An arginine projects from a helix beside an exposed β-strand, placing a positive charge at the edge of a largely hydrophobic surface. That surface belongs to a family 2 glycosyltransferase from Lentilactobacillus hilgardii, possibly one domain of the full protein, and it is the target of a 78-residue minibinder.

Target sequence: MATHAPLVTISIPAYNLGSYLEKTLNSVFKQTYQNFEILLVDDASTDHTAEVIAKFAEQDDRIKPHFFKEHEGVSKARNYAIDNARGGI

Starting binder: GLEIQLKVDEDGNVLIPFFDEDGNQFAAVIITPDREIAFQIYDPDGATVEPEKLSKNTFKLTITVDGVTFELYIILNN

Here is the predicted structure of the unmutated complex.
Amino acid sequence: MATHAPLVTISIPAYNLGSYLEKTLNSVFKQTYQNFEILLVDDASTDHTAEVIAKFAEQDDRIKPHFFKEHEGVSKARNYAIDNARGGI
Amino acid sequence: GLEIQLKVDEDGNVLIPFFDEDGNQFAAVIITPDREIAFQIYDPDGATVEPEKLSKNTFKLTITVDGVTFELYIILNN
């Protein structure tokens, strides 16, 4: 019986990561493993982080964005990232 | 900065290597075909990785590299 390749979710709570996040996301697109998703939770960043997230989400459906309207703090962004990964039932 | 790749090896393991901006690999997550997760830390200068198992299928990585801290959650589905 063949073992299924798992869906790997990488969830990233993001606050003011700017160009650091852009470099990370560019590196992911060079991959040979295809069964993944990236959930990006923007905690109302004040730099260009939200623009980076939106750009990558437009380019690839595996990039799943969520944008808080107000800065809620890392704990709430983290909880959203975990609770909304598609592997959780 | 943090660079991440996703690969599959000849044995069917999913590999998630982590690199600094100079291209030095400082850590990897290894996911076996039977969905076991292992961590390898290569102890490079200027990078730290703090793994924490949150559940059977969810791991948190707190990564500090080049003075920047990232929180990543690796979640295995189905």

All structures and effects here are computed: a prediction of the interface decides each outcome, and nothing is measured in an assay.

The starting binder has two main contact regions. Its seventh strand pairs with the target strand through backbone hydrogen bonds to T9 and S11, close to that arginine, R78. Its N-terminus and first strand follow the target helix carrying Y20, T24 and S27, then reach the target's Q31 and Y33. Each round mutates the template, the best design so far, and is compared with it. Mutations always refer to the binder.

Round 1 introduces L2I, E3P, V14S and L76P, and the design is predicted to bind far more weakly. No reliable pose emerges, so new contacts cannot be assigned. In the template, binder E3 lies against target S27 and binder V14 against target Y33. Proline lacks an amide hydrogen, so placing it in both interface strands plausibly disrupts them, while serine removes hydrophobic surface. The template stays.

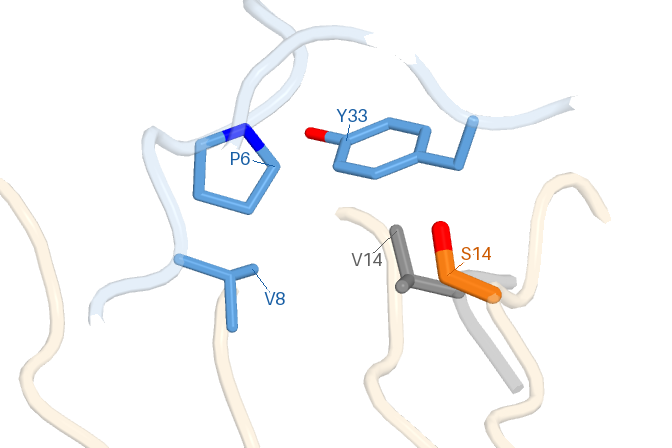
V14S near target P6, V8 and Y33, with the variant laid onto the earlier pose, the old side chain gray, the new one orange and target residues blue. Dashes in these pictures mark polar contacts in a single prediction; the text follows the consensus of the predictions, so the two can differ.

Round 2 combines V14I, K60P, F70H and E71D, and predicted binding is greatly reduced. Again the model cannot place the binder with confidence. Histidine is more polar than binder F70, which rests on target L17 and Y20. K60P removes a positive charge near target R78, but puts proline in a strand. Either could contribute, and the set is discarded.

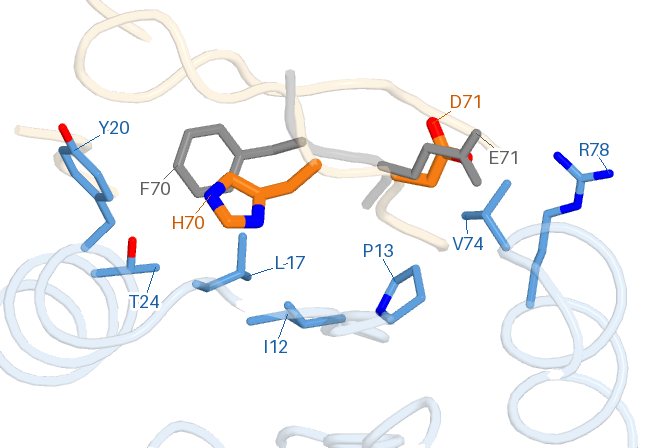
E71D and F70H with target I12, P13, L17, Y20 and R78.

With L2P, I4L, V68R and F70M in round 3, the modelled interaction gets stronger. Binder P2, in a loop where proline is easier to accommodate, keeps the hydrogen bond to target T24 and adds packing on target Y20. Binder L4 trades target T24 for V28. Binder R68 packs on target Y20 as valine did, but also hydrogen-bonds to it and to the backbone of target N16. Flexible M70 leaves target L17 and fits against I12, Y20 and L21. Fuller enclosure of that tyrosine may explain the gain, and all four mutations enter the template.

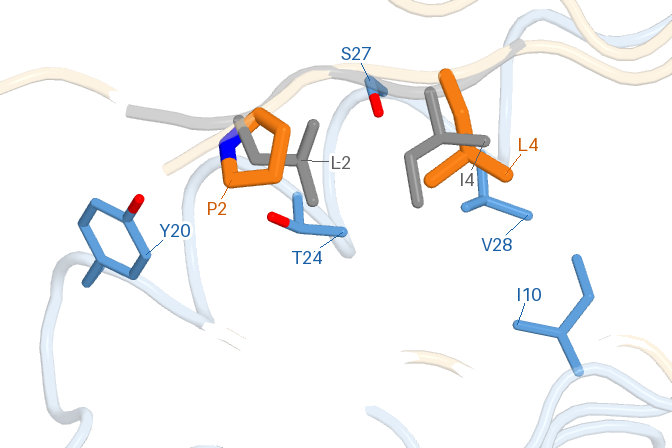
I4L and L2P with target I10, Y20, T24, S27 and V28.

Round 4, with P2I, E3D, E71T and N78F, is predicted to be deleterious. Binder I2 keeps proline's contacts, D3 adds a hydrogen bond to target S27, F78 reaches target P6, and T71 remains peripheral. Elsewhere, binder V65 and R68 lose their hydrogen bonds to target Y20 and N16, respectively. Local gains may be outweighed by such distant losses, and the template stands.

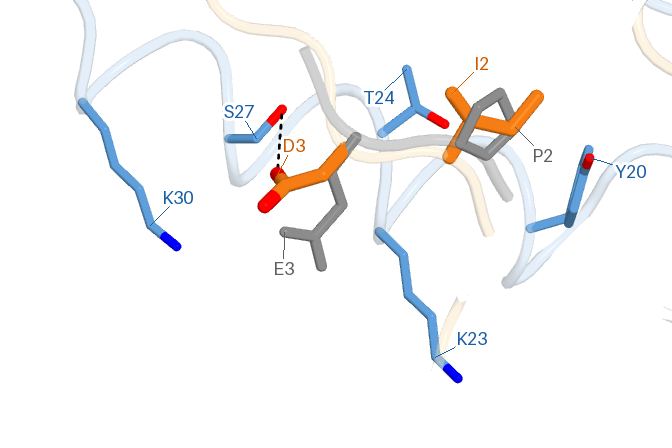
P2I and E3D with target Y20, K23, T24, S27 and K30.

Round 5 makes L4I and I31V, and predicted binding is essentially unchanged. Binder I4 returns from target V28 to T24, keeping the backbone hydrogen bond to target S27. The shorter V31 loses target V8, while binder E3 gains a salt bridge to target K30. Position 4 seems to accept either isomer. Neither mutation is kept.

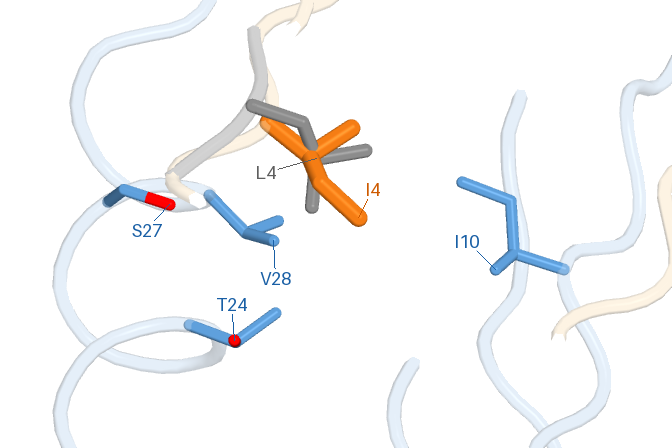
L4I with target I10, T24, S27 and V28.

In round 6, L4A, E71A, L72I and Y73I make the modelled interaction much weaker. There is no dependable pose to inspect. In the template, binder L4 touches target V28, L72 covers target I10 and I12, and Y73 spreads over target S11, P13, R78 and I82. Trimming or reshaping side chains in both regions at once probably costs too much packing, so the template remains.

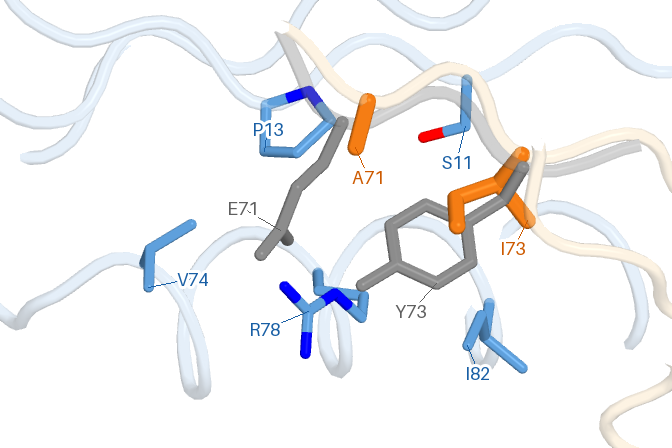
Y73I and E71A with target S11, P13, V74, R78 and I82.

Round 7 brings L6V, V8L, E71N and Y73F, which together are predicted to be neutral. Binder V6 no longer reaches target V8 and I10, and loses its backbone pairing, while binder L8 keeps target Y33. Binder N71 settles against target P13 and V74, and F73 retains the backbone bond to target S11 and packing on target R78. The tyrosine hydroxyl appears dispensable in this setting. The template is unaltered.

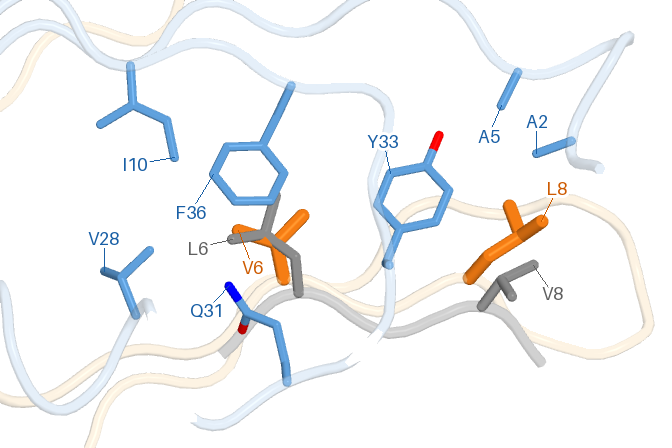
L6V and V8L with target I10, V28, Q31, Y33 and F36.

Round 8 tests E21I, T64F, L72Y and I74E, and the variant is predicted to bind much worse. Its placement is too uncertain to read. Binder E21 and T64 have little target contact in the template, so suspicion falls on the pairing strand. There, a bulky tyrosine replaces the leucine on target I10 and I12, and a charge arrives beside target V8 and T9. None is retained.

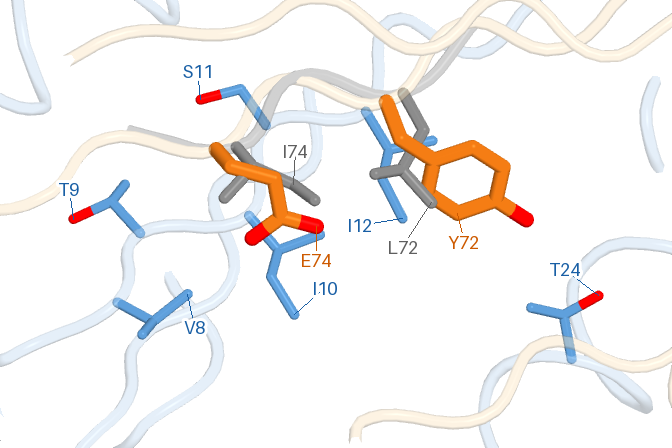
L72Y and I74E with target V8, T9, I10, S11 and I12.

Predicted binding falls sharply in round 9, with L6W, K7E, I31L and N78S. Binder L6 nestles among target V8, I10, Q31, Y33 and F36, whereas tryptophan touches only target V28 and Q31. The binder shifts, and its P2 and E3 lose their hold on the target helix. Binder L31 keeps target V8, and E7 and S78 make no lasting contact. Tryptophan is probably too large for this hollow, and the variant is dropped.

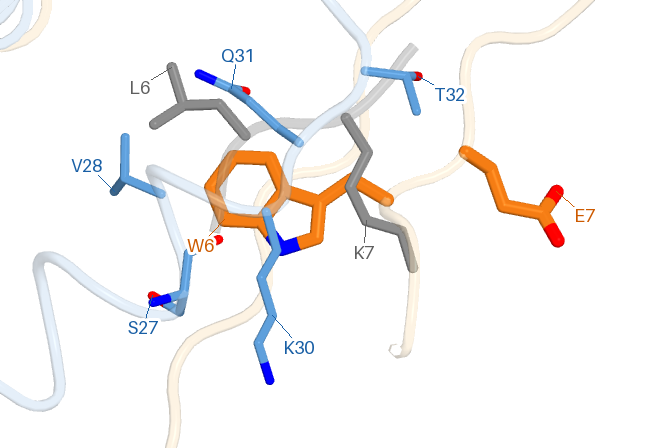
L6W and K7E with target S27, V28, K30, Q31 and T32, with the old binder laid onto the new pose.

Round 10 applies R35Y, R68F, I75L and L76R, a combination predicted to be strongly deleterious. Binder F68 loses all of arginine's contacts with target N16 and Y20, and its ring cannot supply the same hydrogen bonds. Binder L75 keeps target T9 and A85 but loses I82. Binder Y35 leaves target P6, and R76 only grazes target L7. With binder P2 also detaching, the losses are widespread, and the template stays.

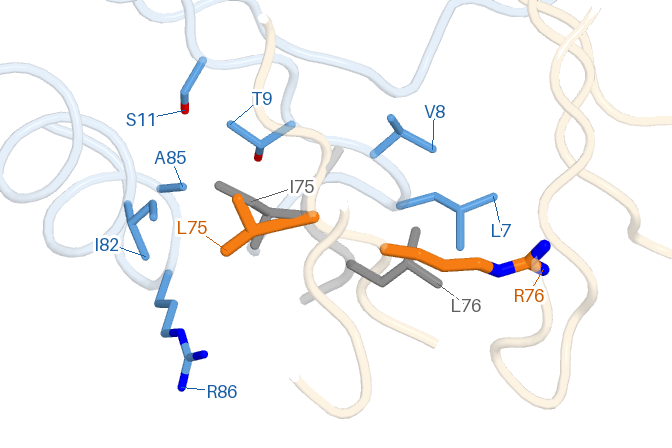
I75L and L76R with target L7, V8, T9, I82 and A85.

G1D, R68V, N77D and N78D follow in round 11, and the modelled interaction weakens greatly. Binder D1 loses glycine's backbone bond to target Y20. Binder V68 still packs on that tyrosine but gives up arginine's hydrogen bonds. Binder D77 keeps its backbone bond to target L7, D78 makes no stable contact, and the pose moves. As in round 10, losing R68 accompanies release of P2, suggesting that the contacts around target Y20 support one another. Nothing carries forward.

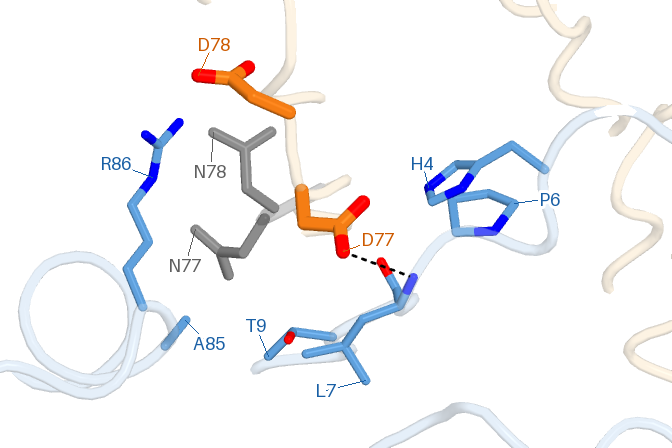
N77D and N78D with target P6, L7, T9, A85 and R86.

Round 12 introduces P17K, A28T, Y73D and N77H, and the design is predicted to bind more tightly. Binder D73 gives up tyrosine's packing on target P13 and I82, but keeps the backbone bond to target S11 and forms a salt bridge with target R78. Binder H77 loses asparagine's backbone bond to target L7, yet lies against target L7, A85, R86 and G87 and hydrogen-bonds to target T9. Binder K17 and T28 stay off the interface. Charge pairing and broader packing are the likely contributors, though they cannot be separated. This becomes the template.

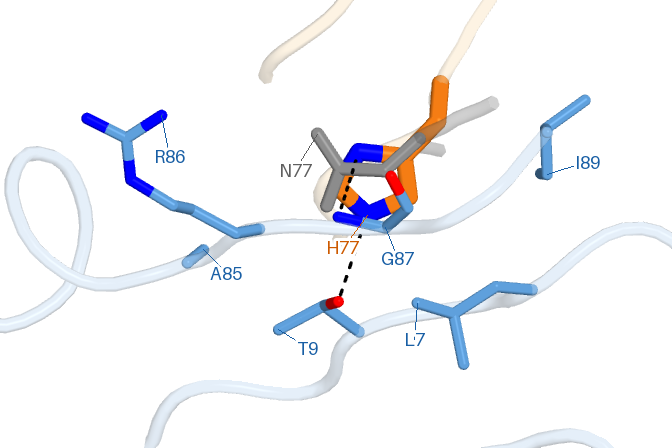
N77H with target L7, T9, A85, R86 and G87.

In round 13, G1Q, V14Y, D66G and I74M leave predicted binding greatly reduced. Binder Q1 exchanges the backbone bond to target Y20 for packing on target K23, and G66 loses a slight contact with that tyrosine. Binder Y14 adds target P6, while M74 remains marginal. As with G1D, replacing glycine appears to loosen the N-terminus, although these modest changes do not fully explain so large a drop. The set is rejected.

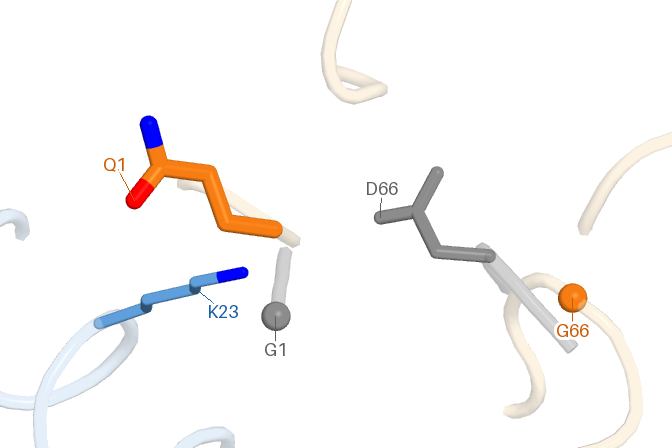
G1Q and D66G with target K23, with the old binder laid onto the new pose.

Round 14 pairs Q5L with T58I, and the result is predicted to be beneficial. Binder L5 only brushes target Q31, as glutamine did. Binder I58 packs on target I82 as threonine did, but a methyl in place of a hydroxyl should better suit that hydrophobic partner. Elsewhere, binder P2 gains backbone pairing with target T24 and binder E3 a salt bridge to target K30, so the benefit may be partly indirect. Both mutations join the template.

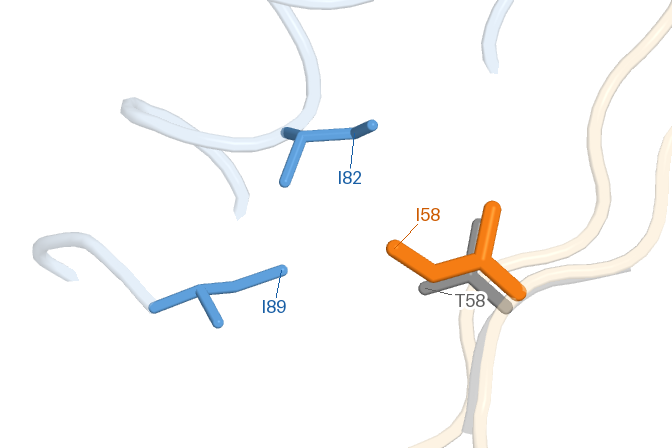
T58I with target I82 and I89.

Round 15 tries L5I, E10Q, E71F and L72R, with predicted binding about the same. Binder E71, which by now forms a salt bridge with target R78, becomes a ring packed on target V74 and R78. Binder R72 keeps target I12 but loses I10. Binder I5 gains packing on target Q31, and Q10 stays clear of the target. Gains and losses may cancel, and the template is retained.

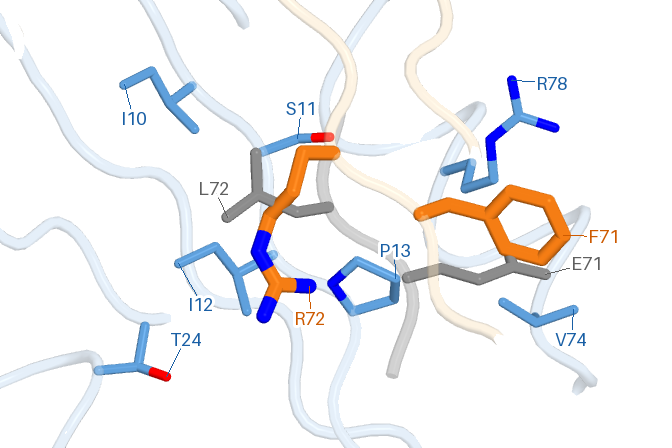
E71F and L72R with target I10, I12, V74 and R78.

After E3K, E10D, L54I and V65F in round 16, the design is predicted to bind worse. Binder K3 still touches target S27, but the charge reversal removes the salt bridge to target K30. Binder F65 adds packing on target Y20, while binder R68 loses a hydrogen bond to the backbone of target L17. Binder D10 and I54 contribute little contact. The lost charge pair is a plausible cause, and the mutations are discarded.

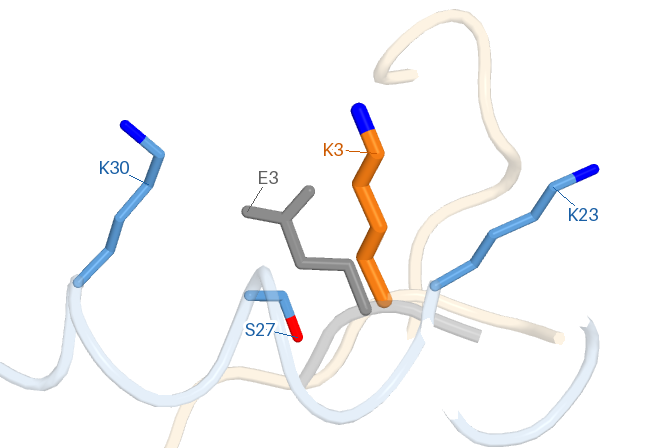
E3K with target K23, S27 and K30.

The best design is the round 14 template, which has a confidently modelled interface and is predicted to bind far better than the starting binder. It carries L2P, I4L, Q5L, P17K, A28T, T58I, V68R, F70M, Y73D and N77H.

Final binder: GPELLLKVDEDGNVLIKFFDEDGNQFATVIITPDREIAFQIYDPDGATVEPEKLSKNIFKLTITVDGRTMELDIILHN

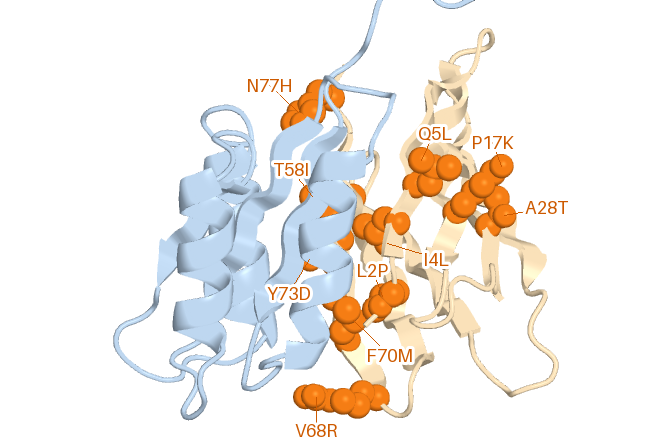
The whole final complex, with the target pale blue, the binder pale orange and side chains that differ from the start as orange spheres.

The predictions favor an intact binder strand paired with target T9 and S11 through positions 75 and 73. Along it, they favor aliphatic side chains such as M70, L72 and I75 against target I10, I12, I82 and A85, supported by binder I58. Acidic binder residues at 73 and 71 suit target R78, although an aromatic at 71 appears tolerable, and histidine at 77 combines packing with hydrogen bonding.

Along the target helix, the favored arrangement surrounds Y20 with binder G1, P2 and R68, and offers target K30 an acid at binder position 3. Binder position 4 suits leucine or isoleucine, and position 6 a modest hydrophobe against target Y33 and F36. Because mutations come in groups, the cautions are inferences: avoid proline within the binder's interface strands, great bulk at 6 or 72, a positive charge at 3, an acid at 74, and the loss of G1 or R68.